Client: A glutamate catches my eye, sitting on a helix just beyond three consecutive glutamates. The target is a helix-hairpin-helix domain-containing protein from Actinomycetes: MSTSDTTGQTEFPASMGKVSRRELASHGYTRFDQLTTVTAKELLKIHGVGPKAIRILEEELAERGLGFAK

The starting binder is an antibody Fv: VH: QVQLVQSGAEVKKPGSSVKVSCKASGYISKRAVTSWVRQAPGQGLEYLGIILSYYGITNYNEKFKGRVTITADKSTSTAYMELSSLRSEDTAVYYCARNEFKIPVPGTGGEVWGQGTMVTVSS VL: DVVMTQSPLSLPVTLGQPASISCRSSQSLVEIGGVQLLYWFQQRPGQSPRRLIYKASDRVSGVPDRFSGSGSGTDFTLKISRVEAEDVGVYYCMQLFQFPRTFGQGTKLEIK

Backbone model:
């Protein structure tokens, strides 16, 4: 976040919706490489982050050869 | 439309190294993922590794740990795969493939493959 | 590594007839989000592979609708409703659930 553009730049796709992307950013998540150290269950605890967001992130991570922590 | 052009065929001796290039017809976006896959004659497909081309972040198939290095040069829109300590079983066609997820562009939301590079390892 | 097992490995088909290719994974390809991280590829003779189906059932833009994918968990199927001459080639399933991505052995489709 501190090395990123503060205008709301996020790697996460618009298809997730504005709420989930905003809530992830407010918890420090704006890049896919940041998600490899957290579990999907941990992210689901974030208000505004639901199963749809997780499904989209799972696919995007997989396409990058990454994944949530296990 | 992105096109991937790979370097030409190579004949190598066991124990040597090979470096295959993969040039994209456009710039490397922050979302670009370049994968390297090989196919031995008459055999199926096997991943070697992946690079997030813009950031240089790699993930390698553990099977090739210590022998494979994947890099990218943003200024030339080119990715490279180097395989060292070559063995006869490394004889294969090596493919690069690129995927970008940021653009809902019809007909390009998938994965584009290079033409393949034949690497023959023989004594 | 996740092992992907295809059947049949050889599939001779009469032009215009349906074809069905099975793919089984050694573990479920579904997590909390429900996405099926299973793709299908086609490799025509002498060509590079190309993606046909992603997420088990979604056709890549430009892929004819005679191709369809289905299945969930560990069992997946690619169907061609009416085989055409241009469909000759080798078909691979591939999982993206766990790195490294792994392919099935391939199914060679040919016209008999």
């Amino acid at each position: 976040m501190s090395t990123s553009d503060t205008t709301g730049q996020t790697e996460f796709p618009a298809s997730m919706g504005k709420v989930s992307r905003r809530e992830l950013a407010s918890h420090g998540y704006t890049r896919f490489d940041q998600l490899t150290t957290v579990t999907a269950k941990e992210l689901l605890k974030i208000h505004g982050v639901g199963p749809k967001a997780i499904r989209i992130l799972e696919e995007e991570l997989a396409e990058r050869g990454l994944g949530f922590a296990k | 439309q992105v096109q991937l052009v790979q370097s030409g065929a190579e004949v190598k001796k066991p124990g040597s190294s090979v470096k295959v290039s993969c040039k994209a017809s456009g710039y490397i976006s922050k979302r670009a993922v370049t994968s390297w896959v090989r196919q031995a004659p008459g055999q199926g497909l096997e991943y070697l590794g992946i690079i997030l081309s813009y950031y240089g972040i790699t993930n390698y198939n553990e099977k090739f740990k210590g022998r494979v290095t994947i890099t990218a040069d943003k200024s030339t829109s080119t990715a490279y795969m180097e395989l060292s300590s070559l063995r006869s079983e490394d004889t294969a066609v090596y493919y690069c493939a690129r995927n970008e997820f940021k653009i809902p562009v019809p007909g390009t939301g998938g994965e584009v493959w290079g033409q393949g590079t034949m690497v023959t390892v023989s004594s | 590594d996740v092992v992907m097992t295809q059947s049949p490995l050889s599939l001779p088909v009469t032009l215009g007839q349906p074809a069905s290719i099975s793919c089984r994974s050694s573990q479920s390809l579904v997590e909390i989000g429900g996405v099926q991280l299973l793709y299908w590829f086609q490799q025509r003779p002498g060509q590079s592979p190309r993606r046909l189906i992603y997420k088990a059932s979604d056709r890549v833009s430009g892929v004819p609708d005679r191709f369809s994918g289905s299945g969930s968990g560990t069992d997946f199927t690619l169907k061609i409703s009416r085989v055409e001459a241009e469909d000759v080639g080798v078909y691979y399933c591939m999982q993206l659930f766990q790195f490294p991505r792994t392919f099935g052995q391939g199914t060679k489709l040919e016209i008999k």

Consultant: That is target E63. Numbering runs sequentially along each chain, without an antibody scheme. Every structure and every change in binding here is a computed prediction, unconfirmed by measurement. Each round is compared with the parent, the best design so far.

Client: What would you expect heavy-chain I50->G with light-chain Y54->D to do to binding?

Consultant: Probably weaken it, so the start remains the parent. These CDR-H2 and framework edits both remove hydrophobic bulk, but neither design has a reliable placement on the target, so contacts cannot explain the loss.

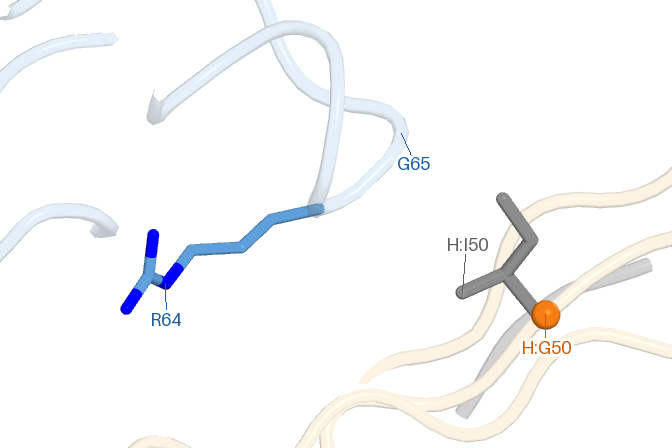
Heavy-chain I50->G near target R64 and G65, with the old side chain gray, the new orange and target residues blue. The close-ups each come from a single predicted structure, whose polar contacts are dashed; a bond that most other predictions lack is treated as absent in the text.

Client: Summarise the consequence of light-chain K55->R.

Consultant: Predicted binding is about the same, and the edit is dropped. The CDR-L2 arginine forms a salt bridge with target E59, but the parent's uncertain placement prevents a comparison of contacts.

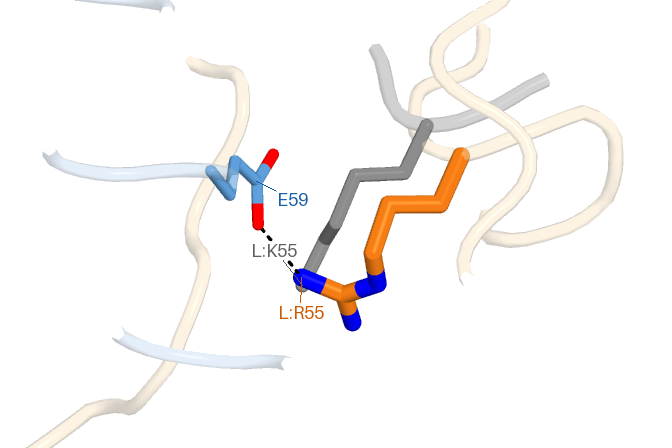
Light-chain K55->R beside target E59.

Client: Is the variant with heavy-chain P104->G and G107->S worse than the parent?

Consultant: No, it is predicted to be far better, and becomes the parent. CDR-H3 now has a defined position: G104 makes backbone-to-backbone hydrogen bonds with target E11 and A14, while S107 bonds to target E60 through both backbone and side chain. Glycine offers flexibility and an amide hydrogen that proline lacks, and serine adds a hydroxyl, so either edit could contribute.

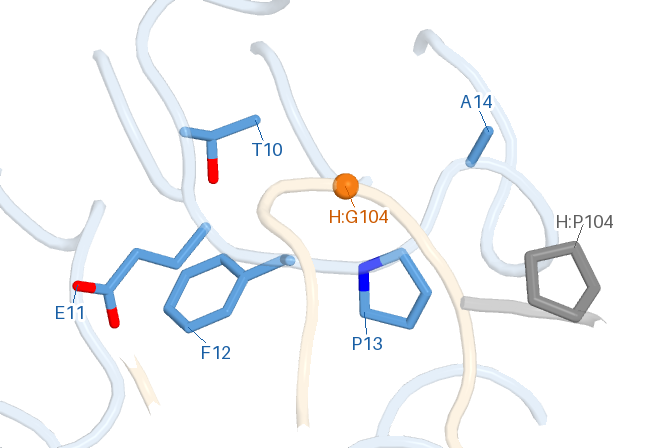
Heavy-chain P104->G near target E11 and A14, with the old binder overlaid on the new pose.

Client: Weaker or stronger: heavy-chain N59->L with light-chain Y39->F?

Consultant: Far weaker in the prediction, so neither stays. In the parent, N59 hydrogen-bonds to the backbone of target G65, and Y39 to target E63. Both replacements lack the necessary polar groups, which may be why the variant no longer docks convincingly.

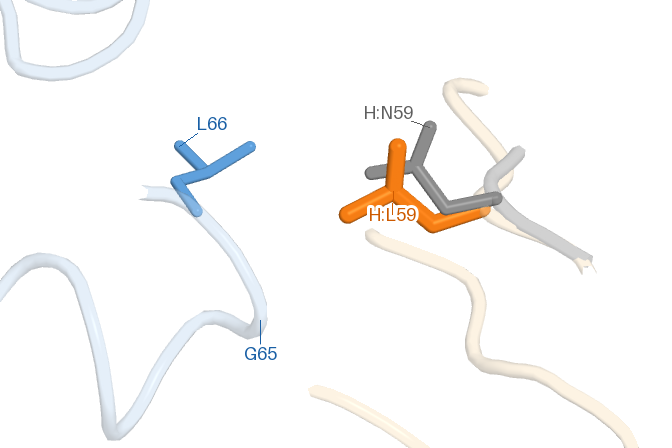
Heavy-chain N59->L near target G65 and L66, with the variant overlaid on the earlier pose.

Client: Do light-chain G33->V and Y39->K leave binding intact?

Consultant: Yes, predicted binding is essentially untouched, and the parent stays. Valine rests against target P51 and R55, which glycine only grazes. Lysine replaces tyrosine's hydrogen bond to target E63 with a salt bridge, suggesting that the ring is dispensable if a polar partner remains.

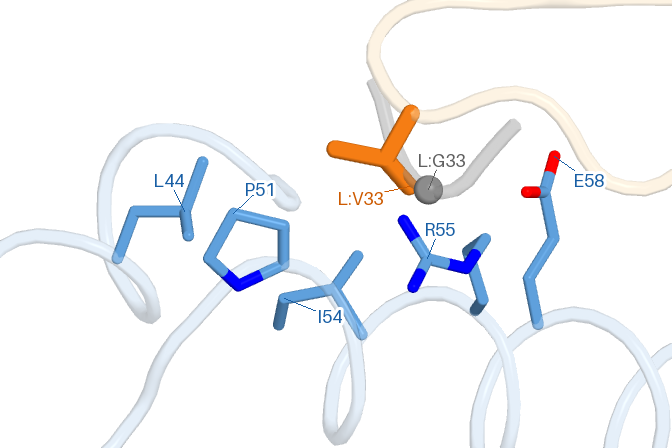
Light-chain G33->V near target P51, R55 and E58.

Client: What should light-chain L96->R do to binding?

Consultant: It is expected to weaken it greatly, and is dropped. This CDR-L3 position still touches target A62 and gains a salt bridge with target E63, but light-chain Y39 loses its packing against that glutamate. Arginine may crowd a spot better suited to leucine, despite its complementary charge.

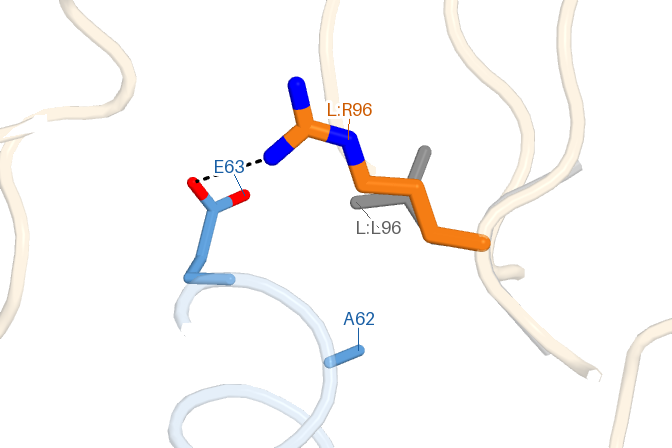
Light-chain L96->R beside target A62 and E63.

Client: Sum up heavy-chain L52->E with Y55->V.

Consultant: Computed binding is roughly unaltered, so the parent stands. In CDR-H2, position 52 goes from nestling against target R64 and L66 to skimming R64, and position 55 loses target E11 while keeping D33. Heavy-chain I57 picks up target L66, perhaps compensating.

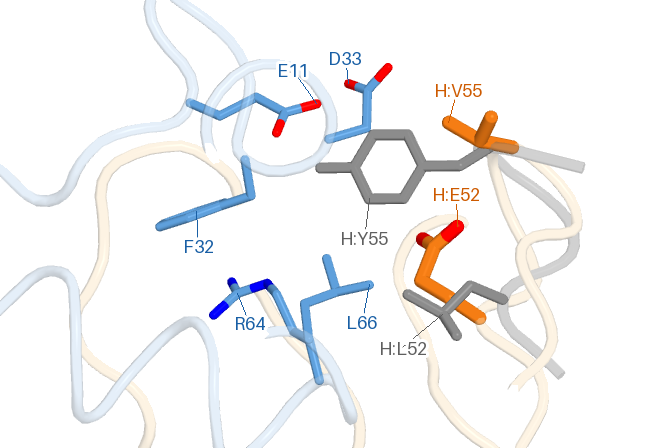
Heavy-chain L52->E and Y55->V near target E11, D33, R64 and L66.

Client: Does light-chain E31->S bind worse than the parent?

Consultant: No, it is predicted to bind better, and is carried forward. The CDR-L1 glutamate sits close to target E58, whereas serine hydrogen-bonds and packs with it. Light-chain I32 also gains a backbone bond to E58 and contact with target A40. Relieving the charge repulsion plausibly lets the loop settle.

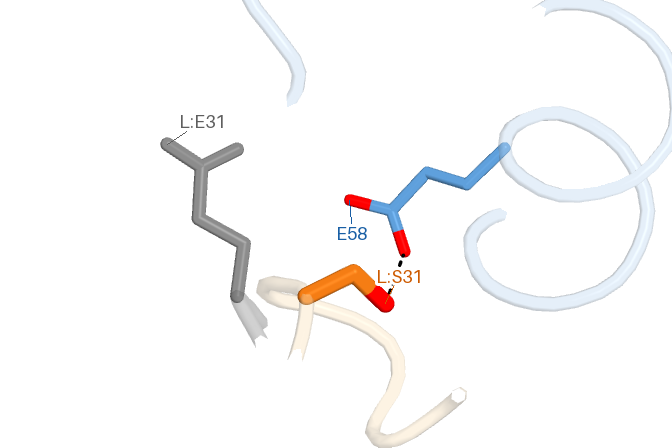
Light-chain E31->S beside target E58.

Client: Weaker or stronger: heavy-chain F101->E with light-chain L37->I?

Consultant: Much weaker, as modelled, and both are dropped. F101 lies against target E63 and R64. Glutamate forms a salt bridge with R64 but brings negative charge near target E60, and heavy-chain R31 loses its bridge to target E11. Position 37 touches target A62 either way, so I suspect the glutamate, though it is not tested alone.

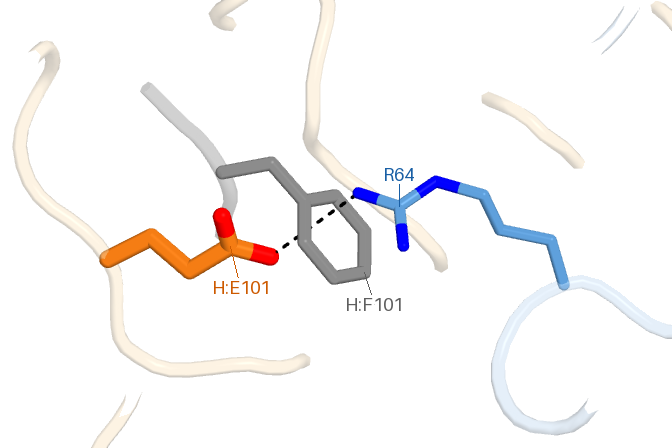
Heavy-chain F101->E near target R64, with the old binder overlaid on the new pose.

Client: Do heavy-chain L52->I and P106->I leave binding intact?

Consultant: Yes, with little predicted change and no new parent. Position 52 still meets target R64 and L66, and position 106 still meets target P13. One nonpolar side chain apparently substitutes for another.

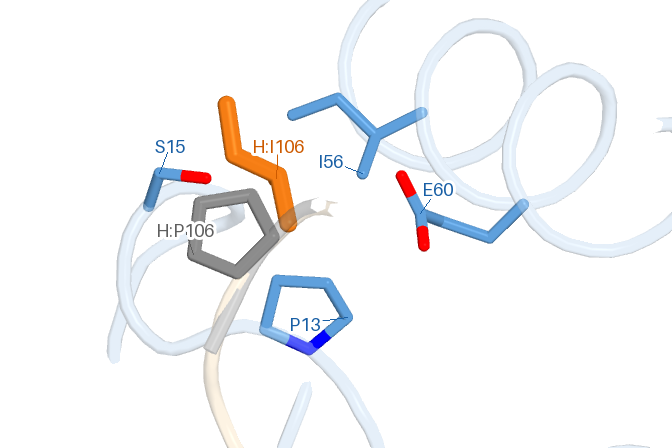
Heavy-chain P106->I near target P13 and E60.

Client: What would you expect from heavy-chain N59->S with light-chain S31->G?

Consultant: Much weaker predicted binding, so neither is kept. The hydrogen bonds from N59 to target G65 and from S31 to target E58 fade to glancing contacts, and heavy-chain S107 loses a bond to target E60. Serine may be too short at 59, and glycine has no hydroxyl, but their effects cannot be separated.

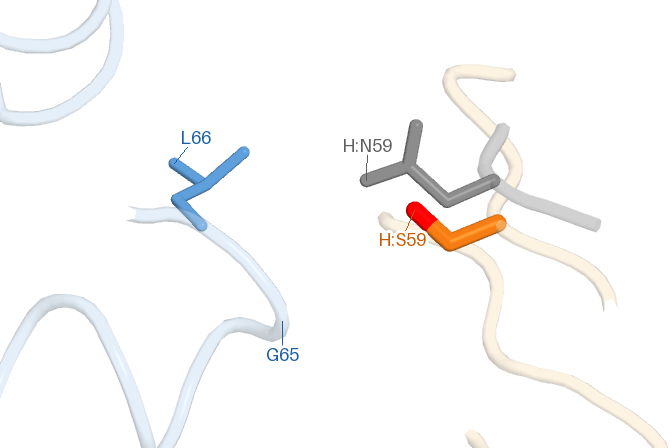
Heavy-chain N59->S near target G65 and L66.

Client: Summarise heavy-chain V105->E with light-chain I32->V.

Consultant: Modelled binding is about equal, and the parent remains. Position 105 only brushes target P13 with either side chain. Valine at 32 preserves the packing against target A40 and the backbone bond to target E58.

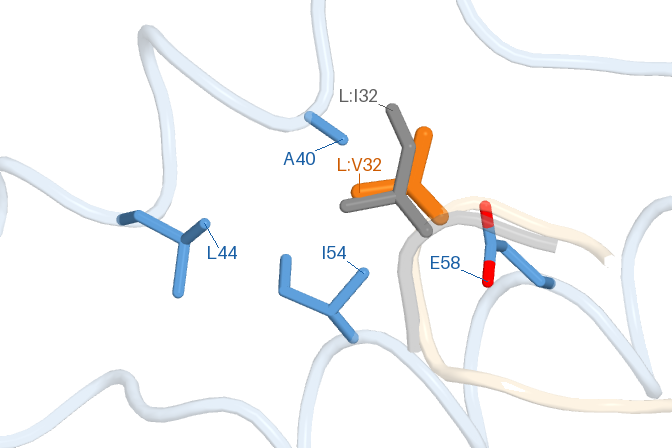
Light-chain I32->V near target A40 and E58.

Client: Is heavy-chain G104->P with light-chain V60->D worse than the parent?

Consultant: Yes, far worse by prediction, and both are discarded. Proline loses the backbone bonds to target E11 and A14, and heavy-chain R31 also lets go of E11. Light-chain position 60 makes no lasting target contact in either form, which points to the proline without excluding an indirect effect of the aspartate.

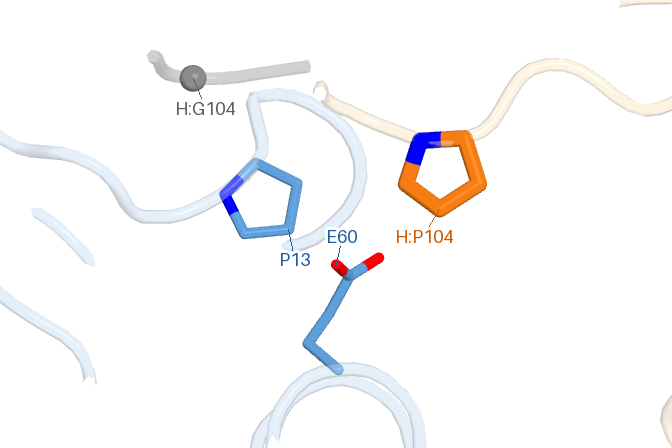
Heavy-chain G104->P near target P13 and E60, with the old binder overlaid on the new pose.

Client: Weaker or stronger: heavy-chain N99->Y?

Consultant: Weaker, the prediction says, so asparagine stays. Tyrosine trades a hydrogen bond to target E63 for one to target E60 and leans on both. However, heavy-chain F101 loses its packing with E63, and heavy-chain E111 comes near that like charge. The large ring may disturb CDR-H3.

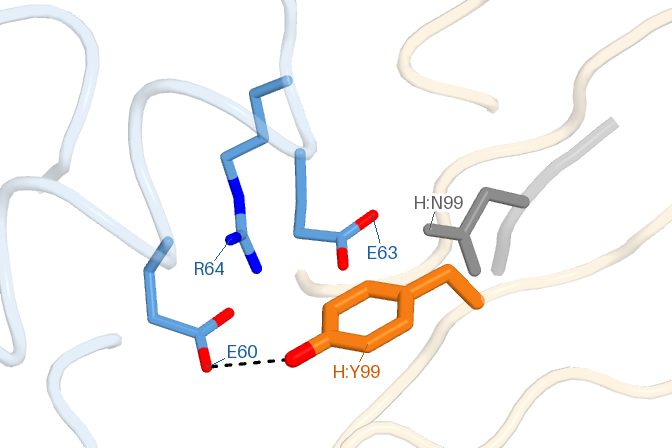
Heavy-chain N99->Y near target E60, E63 and R64.

Client: Does heavy-chain N99->K with light-chain Y39->R leave binding intact?

Consultant: Yes, and predicted binding improves, making this the parent. Both old residues hydrogen-bond to target E63. Now K99 lies against it and R39 forms salt bridges with target E59 and E63, although light-chain K55 loses its bridge to E59. Positive charge plausibly suits this acidic patch, but the credit belongs to the pair.

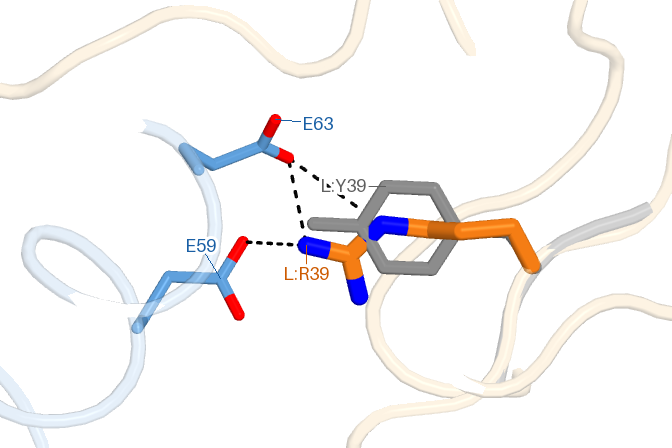
Light-chain Y39->R beside target E59 and E63.

Client: What would light-chain S31->T do, if anything?

Consultant: Probably nothing to predicted binding, so serine stays. Threonine keeps the hydrogen bond and packing with target E58, suggesting that either small hydroxyl side chain serves.

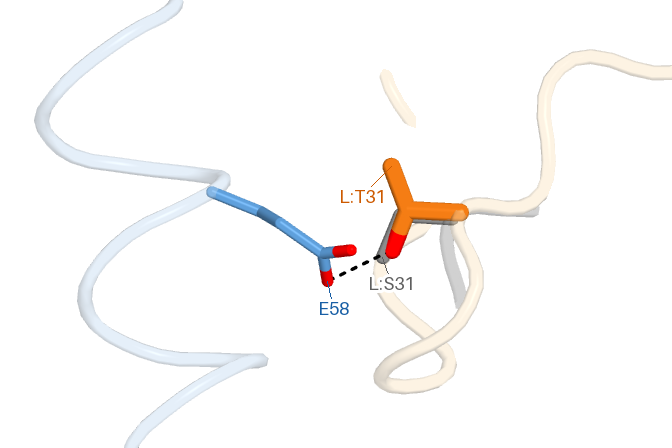
Light-chain S31->T beside target E58.

Client: Sum up heavy-chain L52->A with Y55->W.

Consultant: Expected binding hardly moves, and the parent holds. Alanine gives up most of leucine's contact with target R64 and L66, while tryptophan spreads onto both and retains the hydrogen bond to target E11. Heavy-chain R31 loses its salt bridge to E11, so gains and losses may cancel.

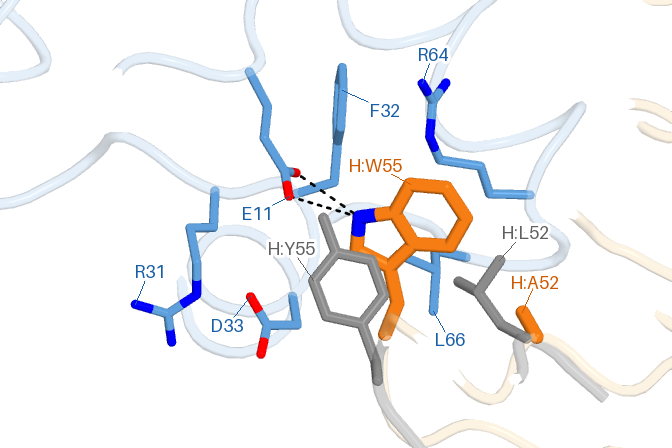
Heavy-chain L52->A and Y55->W near target E11, F32, R64 and L66.

Client: Is heavy-chain I103->P with light-chain L96->F worse than the parent?

Consultant: Yes, it is computed to bind worse, and neither is kept. Position 103 still grazes target T10 and E11, and position 96 still meets target A62 and E63, so their own contacts explain little. Elsewhere, light-chain L37 loses A62 and light-chain G33 loses a backbone bond to target R55, possibly through added bulk or stiffness.

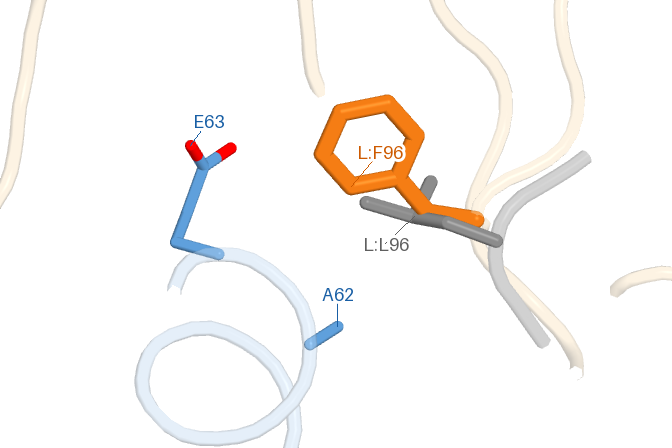
Light-chain L96->F beside target A62 and E63.

Client: Which design ranks highest overall?

Consultant: The one carrying heavy-chain N99->K, P104->G and G107->S with light-chain E31->S and Y39->R. It is predicted to bind far better than the start: VH: QVQLVQSGAEVKKPGSSVKVSCKASGYISKRAVTSWVRQAPGQGLEYLGIILSYYGITNYNEKFKGRVTITADKSTSTAYMELSSLRSEDTAVYYCARKEFKIGVPSTGGEVWGQGTMVTVSS VL: DVVMTQSPLSLPVTLGQPASISCRSSQSLVSIGGVQLLRWFQQRPGQSPRRLIYKASDRVSGVPDRFSGSGSGTDFTLKISRVEAEDVGVYYCMQLFQFPRTFGQGTKLEIK

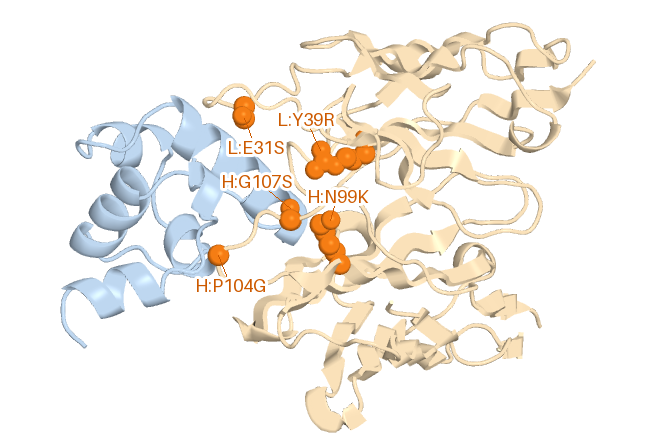
The final complex, with the target pale blue, the binder pale orange and side chains differing from the start as orange spheres.

Client: What does this target want from a binder?

Consultant: The predictions favor well-placed partners for its acidic helix. Around target E59 and E63, that means positive side chains at light-chain 39 and heavy-chain 99 together. For target E58 and E60, it means small hydroxyl side chains at light-chain 31 and heavy-chain 107, respectively. They also favor glycine at heavy-chain 104 for backbone pairing, phenylalanine at heavy-chain 101 and leucine at light-chain 96 for packing, and tentatively asparagine at heavy-chain 59. Heavy-chain 52, 55, 105 and 106 appear more tolerant.

They disfavor glutamate facing target E58, tyrosine at heavy-chain 99 and arginine at light-chain 96, even with its salt bridge. On the evidence of paired edits, they also argue against glutamate at heavy-chain 101 and proline at heavy-chain 104.